The starting design is a nanobody that rests its CDR3 loop and one framework face against succinoglycan biosynthesis protein ExoI, from the Sinorhizobium/Ensifer group.

Target sequence: MRIAMAVLTCLVLPHGATAAEPVVGTASVIDGDTIEIGGQRIQLNGVDAPEKWHVCLDESGADYRCGAESASALAAFLSASRPTRCEFVGRDRHGRPKGTCFRADGMDVNRWLVETGNAVDRETHGNGLYASAQEIARSAGAGIWRGQIDSGSR

Starting nanobody: QVQLVESGGGLVQAGGSLRLSCAASGFTSSIDAVYWYRQAPGKEREWVAAINAGSGSPRYADSVKGRFTISRDNAKNTVYLQMNSLKPEDTAVYYCNVDLDGGIPFENSYWGQGTQVTVSA

Structure prediction before any mutation:
């Protein structure tokens, strides 16, 4: 009489083959391309915003605080449709999570930043995720592009 | 290779003067604007002064207006920050920053390593 006990150990893969769980909640803005949800800092993937202390030139050639303006614009945009949902897409060179984030109404936060001139496409040579959004912002003179509209006015 | 080198920092008494230099080398594109920023320990970096290439009028943060003068020597590819009537609040590391002509705003810029300015009471 043979009792064969087959122990089937279902090993859970130590590194899931699927994306990490989305981060969902009310976001606070750290700077123009960094938010925090539930104590988790998230870098907005594929975009680059000016540092909070940065100044830019407006259409009249006067200095303005474009970094603070981008951060304020992001905060207003997120507060208009809560919660914010961020999907993990990797880590930056400092190990911080990168995400593609959406408002509750489905609007893409990362694309909106670039399209409104609050950030640039991170791949500045035309091959980035948001190259078409950046061209919209540049052509319209939106946000940080208002002082660099190529019309000979500077 | 592109380089920005700040110099001229040091220790000075309140009411004294220093002249900072930012020497640029290795640029193949035209420089659009030159900026001075400063960062005190534990504080965020802040803009101090700017000058555009060509016909650029100098511009200043309110905290330094009337005391600091930015100027450019195109023959030497050097920008200066003349700092007069220095106050202890001016103590910081001073950085020059260069934006290239035709580049992406703020992204196509270069930074030096900074020069320390210390103003004692």
């Amino acid at each position: 009489m043979r009792i064969a006990m087959a122990v089937l150990t279902c090993l859970v893969l130590p590194h899931g083959a699927t994306a990490a769980e989305p981060v969902v909640g009310t976001a606070s803005v750290i700077d123009g391309d960094t938010i925090e949800i539930g104590g988790q800092r998230i870098q907005l993937n594929g975009v680059d915003a000016p540092e909070k202390w940065h100044v830019c030139l407006d259409e009249s050639g006067a200095d303005y605080r474009c970094g603070a303006e981008s951060a304020s614009a992001l905060a207003a945009f997120l507060s208009a449709s809560r919660p914010t949902r961020c999907e993990f897409v990797g880590r930056d060179r400092h190990g911080r999570p990168k995400g593609t984030c959406f408002r509750a109404d489905g609007m893409d936060v990362n694309r909106w930043l670039v399209e409104t001139g609050n950030a640039v496409d991170r791949e500045t040579h035309g091959n980035g995720l948001y190259a078409s959004a950046q061209e919209i912002a540049r052509s319209a003179g939106a946000g940080i592009w208002r002082g660099q509209i190529d019309s000979g006015s500077r | 290779q592109v380089q920005l080198v700040e110099s001229g920092g040091g220790l000075v008494q309140a009411g004294g003067s220093l002249r900072l230099s930012c020497a640029a080398s290795g640029f193949t594109s035209s420089i659009d604007a030159v900026y001075w920023y400063r960062q005190a320990p534990g504080k965020e970096r802040e803009w101090v002064a700017a000058i555009n290439a060509g016909s650029g009028s100098p511009r200043y943060a309110d905290s330094v207006k009337g005391r600091f003068t930015i100027s450019r020597d195109n023959a030497k590819n050097t920008v200066y920050l003349q700092m007069n009537s220095l106050k202890p609040e001016d103590t910081a590391v001073y950085y020059c920053n260069v934006d290239l002509d035709g580049g992406i705003p703020f992204e196509n810029s270069y930074w030096g390593q900074g020069t320390q300015v210390t103003v004692s009471a």

All structures and binding effects here come from computation, not experiment. Residues are numbered sequentially along each chain, not by an antibody scheme.

The binder's Tyr37, Arg45 and Trp111 surround the target's Trp53, its Tyr35 and Trp47 lie against target Val55, and its Arg59 forms a salt bridge with target Asp63. Binder residues 104 to 107, in CDR3, cover a target patch that includes Asp48, Val120 and Trp145.

What happens if binder Pro105, which rests on the target's Trp145, changes to Met?

Prediction: The modelled interaction gets weaker, and Pro105 stays. The mutant cannot be placed reliably on the target, so its contacts offer no explanation.

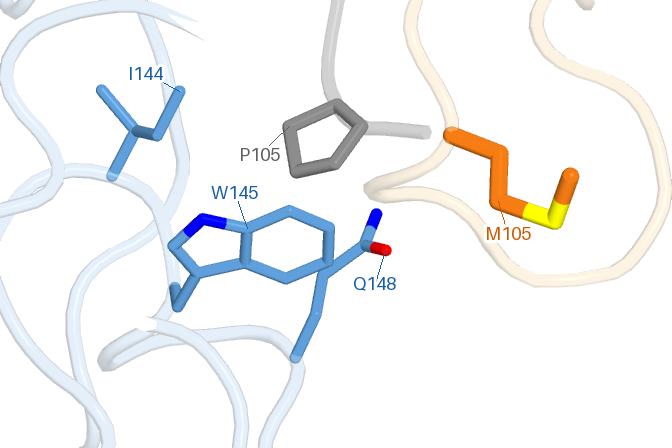
Pro105 to Met, overlaid on the earlier design's pose near target Ile144, Trp145 and Gln148, with the old side chain gray, the new one orange and target residues blue. Dashes in these pictures mark polar contacts in a single prediction; some don't hold up in repeat predictions, and the text doesn't count them.

Binder Glu107 touches target Val120 and lies near the similarly charged Asp48. What does Glu107 to Leu do?

Prediction: Predicted binding is essentially unchanged, and the mutation is set aside. Leucine contacts target Asp48 and Val120, so removing the like charge appears insufficient by itself.

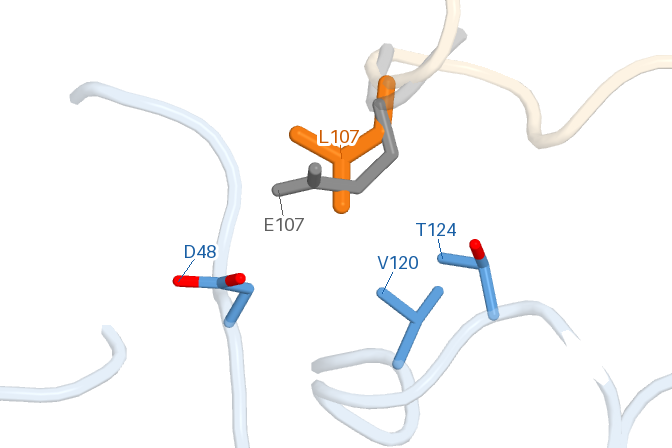
Glu107 to Leu, beside target Asp48, Val120 and Thr124.

And what about Glu107 to Arg, next to the same two target residues?

Prediction: Predicted binding is improved, making this the best design so far. Arg107 lies against target Asp48 and Val120, forms a salt bridge with Asp48, and hydrogen bonds to the backbone of Asp121 and Arg122. Opposite charge and hydrogen bond donors, both missing from leucine, probably outweigh the contact that binder Ile104 loses with target Thr124.

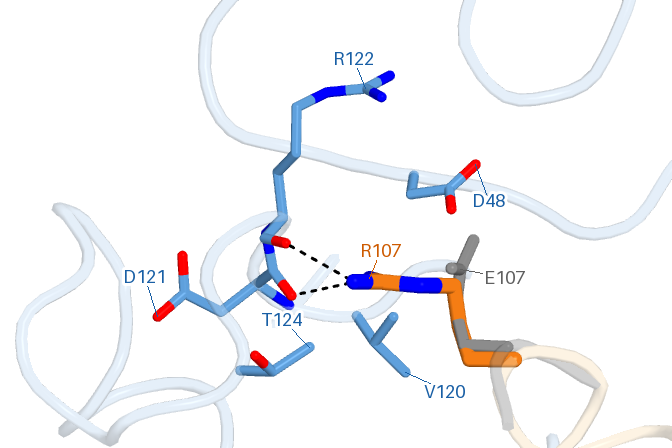
Glu107 to Arg, with target Asp48, Val120, Asp121 and Arg122.

Binder Leu100, also in CDR3, has no lasting contact with the target. Does Leu100 to Arg make a difference?

Prediction: The modelled interaction stays about the same, so Leu100 remains. Arginine finds no steady partner either, which suggests that extra positive charge does little without one.

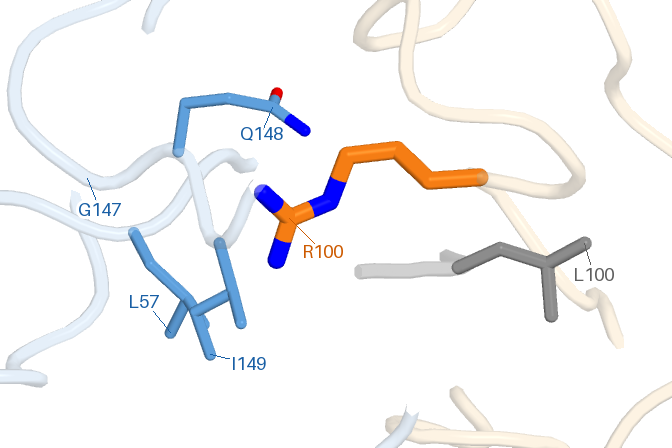
Leu100 to Arg, with target Leu57, Gly147, Gln148 and Ile149.

In CDR1, binder Tyr35 leans on target Val55. How does Tyr35 to Ala fare?

Prediction: Predicted binding is about unchanged, and Tyr35 is kept. Alanine no longer reaches the target, so the ring's contact seems to contribute little in this design.

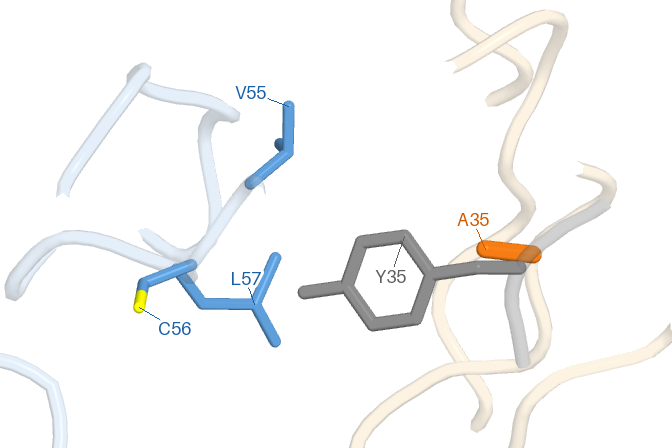
Tyr35 to Ala, near target Val55, Cys56 and Leu57.

Binder Asp32, in the same loop, only grazes target Leu57. What follows from Asp32 to Arg?

Prediction: The modelled interaction gets stronger, and Arg32 joins Arg107 in the best design so far. The new side chain lies along target Leu57 and hydrogen bonds to the backbone of Gly147, so its reach and donor groups are the likely advantage. Elsewhere, binder Glu44 meets target Trp53, while binder Trp47 leaves target Asp63.

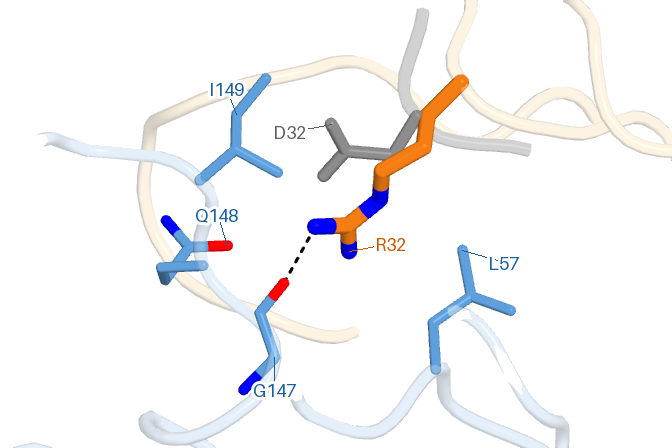
Asp32 to Arg, with target Leu57, Gly147, Gln148 and Ile149.

Binder Pro105 now sits against target Ile144, Trp145 and Gln148. What does Pro105 to Met do in this setting?

Prediction: Predicted binding is reduced, and the mutant is dropped. Methionine contacts target Cys56 and Leu57 instead, and its backbone hydrogen bonds to Gln148. Binder Arg107 adds packing against target Asp48, but binder Arg32 loses its bond to target Gly147. That loss, along with proline's contacts, may outweigh the gains.

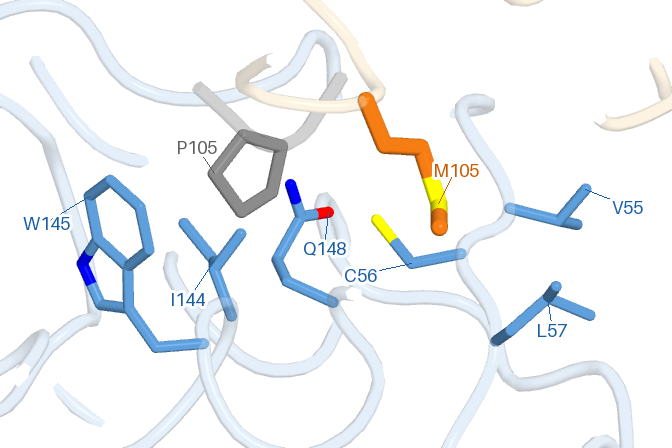
Pro105 to Met, among target Cys56, Leu57, Ile144, Trp145 and Gln148.

Binder Arg32 touches target Leu57 and bonds to the backbone of Gly147. What is the effect of Arg32 to Glu?

Prediction: The modelled interaction weakens, so Arg32 stays. Glutamate contacts target Leu57 and Ile149, and binder Arg107 adds packing against target Asp48 and Arg122. Like the original aspartate, however, glutamate cannot donate a hydrogen bond to a backbone carbonyl, which may be why both acids trail arginine.

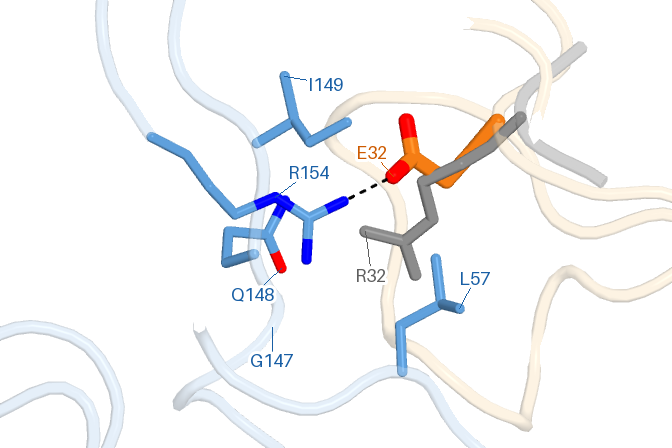
Arg32 to Glu, with target Leu57, Gly147 and Ile149.

Binder Ala33, in CDR1, just brushes target Leu57, while Pro105 still rests on target Ile144, Trp145 and Gln148. What if Ala33 to Gln and Pro105 to Met come together?

Prediction: Predicted binding is improved, and both mutations are carried forward. Gln33 settles against target Leu57, and Met105 against target Cys56, Gly147 and Gln148. Binder Trp47 and Arg107 gain packing on target Asp63 and Asp48 respectively, while binder Arg32 gives up target Leu57 and Gly147. Since methionine alone is unfavorable in the same design, glutamine seems to change how it fits, perhaps by occupying the Leu57 surface. Glutamine's effect on its own is untested.

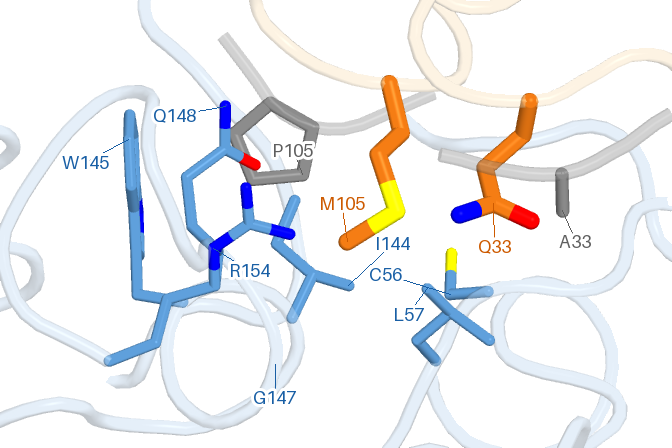
Ala33 to Gln and Pro105 to Met, with target Cys56, Leu57, Trp145, Gly147 and Gln148.

Binder Asp101, in CDR3, makes glancing contact with target Asp150. Does Asp101 to Glu matter?

Prediction: Predicted binding is much the same, and Asp101 is retained. The longer acid merely skims target Ser151, and binder Gln33 loses contact with target Leu57 at no evident cost. Position 101 appears peripheral.

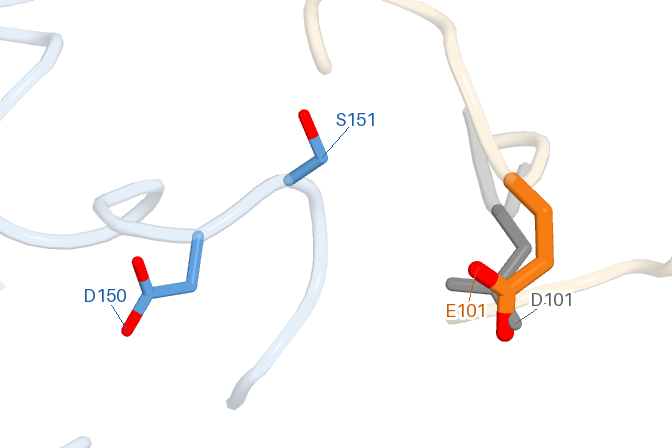
Asp101 to Glu, near target Asp150 and Ser151.

Binder Ser55, in CDR2, has no steady partner on the target. What comes of Ser55 to Asn?

Prediction: The modelled interaction holds level, and Ser55 stays. Asparagine also makes no lasting contact, probably because the position is too far from the target.

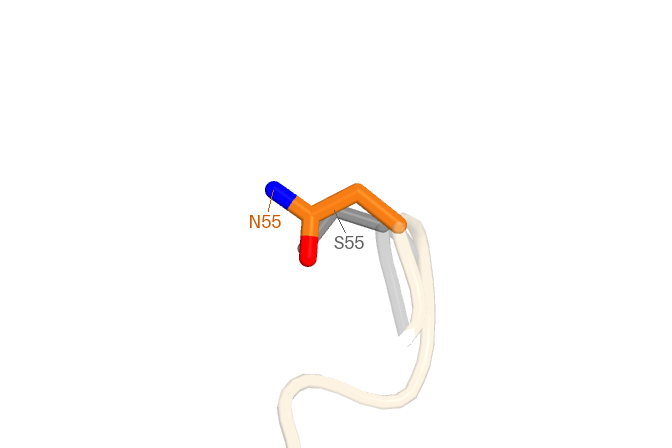
Ser55 to Asn, with no target residue close enough to show.

Binder Met105 touches target Cys56, Gly147 and Gln148, and binder Arg107 engages target Asp48, Val120, Asp121 and Arg122. How do Met105 to Pro and Arg107 to Leu fare together?

Prediction: Predicted binding is reduced, and neither is adopted. Proline returns to target Ile144, Trp145 and Gln148, while leucine keeps only Val120. Losing the salt bridge and backbone hydrogen bonds is a plausible cause, consistent with the earlier mutants at 107, although the two effects cannot be separated here.

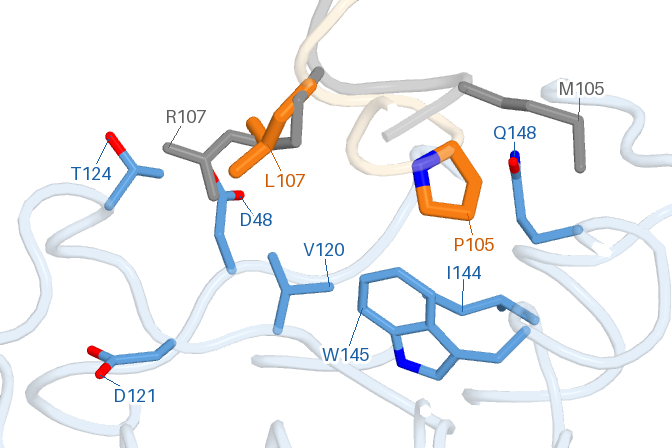
Met105 to Pro and Arg107 to Leu, with target Asp48, Val120, Asp121, Ile144, Trp145 and Gln148.

Binder Arg32 now only skims target Gln148, Ile149 and Arg154, and binder Tyr35 lies on target Val55. What results from Arg32 to Gln plus Tyr35 to Trp?

Prediction: The modelled interaction gets much weaker, and the pair is discarded. Gln32 has no steady contact, while Trp35 touches target Val55 and Leu57. These contacts do not explain so large a drop. The lost charge, the bulkier ring or both could be responsible.

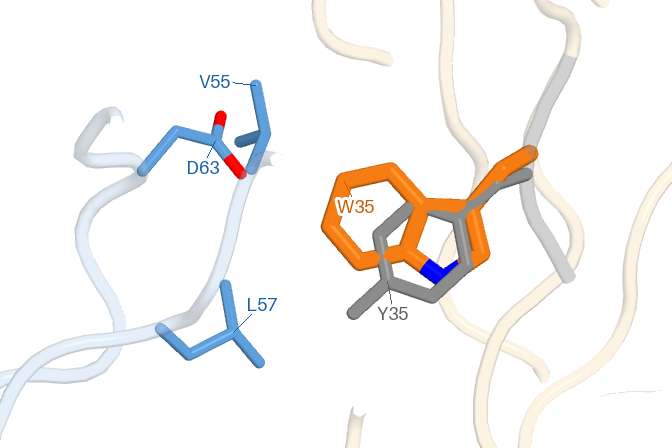
Tyr35 to Trp, beside target Val55, Leu57 and Asp63.

In CDR3, the backbone of binder Gly103 hydrogen bonds to target Gln148, and binder Ser109 grazes target His54. What happens with Gly103 to Asn and Ser109 to Pro?

Prediction: Predicted binding is roughly unchanged, so neither is kept. Asn103 preserves the backbone bond, Pro109 makes no lasting contact, and binder Met105 adds a backbone hydrogen bond to target Gln148. The new side chains seem to offer the target little directly.

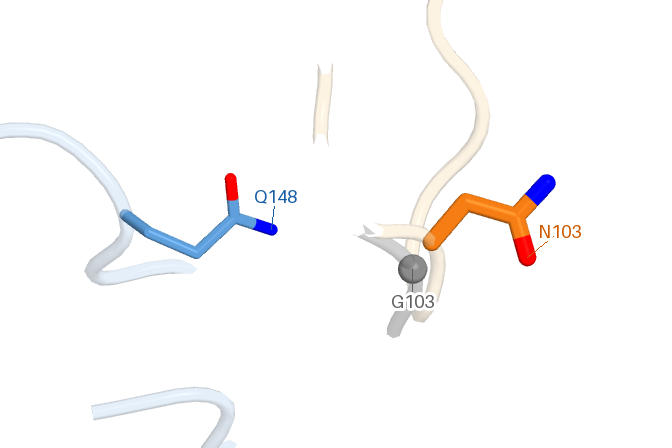
Gly103 to Asn, next to target Gln148.

What about Gly103 to Asn alone, again starting from the glycine bonded to target Gln148?

Prediction: The modelled interaction gets weaker, and Gly103 remains. The binder shifts, leaving Asn103 in faint contact with target Thr124. Binder Arg32 and Ile104 gain contacts around target Gln148, but binder Arg107 loses its salt bridge to target Asp48, its contact with Val120 and its bond to Asp121. Glycine may permit a loop shape that asparagine disturbs, an effect Pro109 apparently offsets in the double mutant.

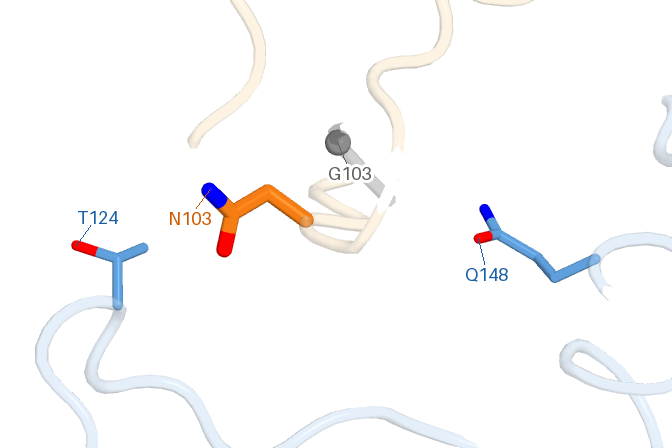
Gly103 to Asn, with target Thr124 and Gln148.

Binder Phe106, in CDR3, sits among target Asp48, Ala49, Pro50, His54, Val120 and Ile144. What does Phe106 to Val do?

Prediction: Predicted binding is greatly reduced, so Phe106 stays. Valine scarcely reaches target Asp48 and His54, and the pose moves. Binder Arg32 gains a hydrogen bond to target Gln148, while binder Arg107 slips off target Val120. The short, branched side chain probably cannot fill the space the ring occupies.

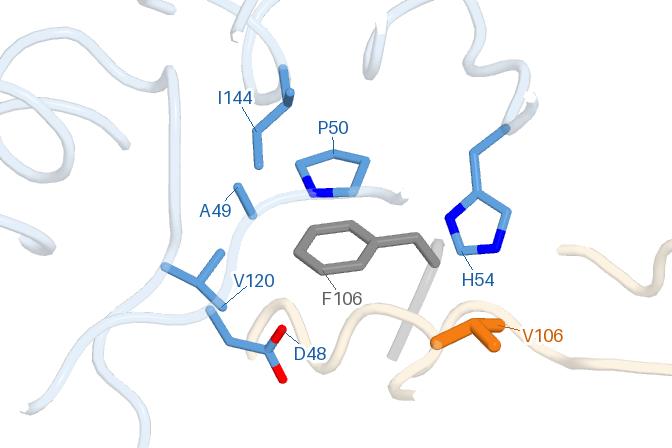
Phe106 to Val, among target Asp48, Ala49, Pro50, His54, Val120 and Ile144.

The best design overall carries Asp32 to Arg, Ala33 to Gln, Pro105 to Met and Glu107 to Arg. Its predicted binding is greatly improved over the start, and its interface is modelled with moderate confidence.

Final nanobody: QVQLVESGGGLVQAGGSLRLSCAASGFTSSIRQVYWYRQAPGKEREWVAAINAGSGSPRYADSVKGRFTISRDNAKNTVYLQMNSLKPEDTAVYYCNVDLDGGIMFRNSYWGQGTQVTVSA

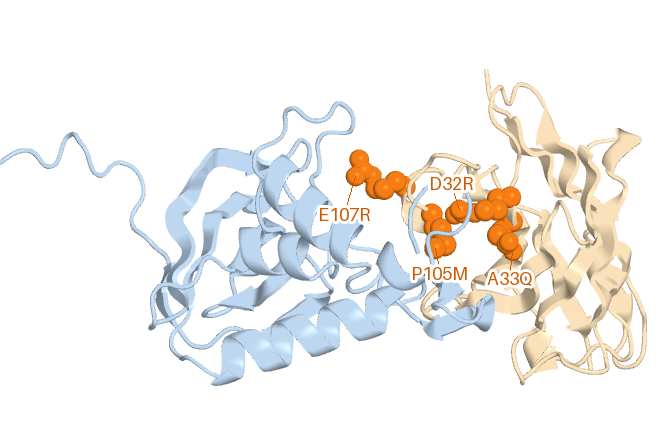
The final complex, with the target pale blue, the binder pale orange and side chains that differ from the start as orange spheres.

Against this target, the predictions favor a CDR3 with a large aromatic side chain at 106, facing target Pro50, His54 and Val120, and an arginine at 107 that can pair with target Asp48 and bond to nearby backbone. They also favor glycine at binder position 103, arginine over an acid at 32, and methionine at 105 when Gln33 accompanies it. Binder Tyr37, Arg45, Trp47, Arg59 and Trp111 hold target Trp53, Val55 and Asp63 in the model, though no mutant tests them.

The predictions argue against shrinking binder Phe106, replacing Arg107 with leucine or glutamate, introducing Asn103 or Met105 alone, and combining Gln32 with Trp35. The substitutions tried at binder positions 55, 100 and 101, which have little or no target contact, bring no predicted gain.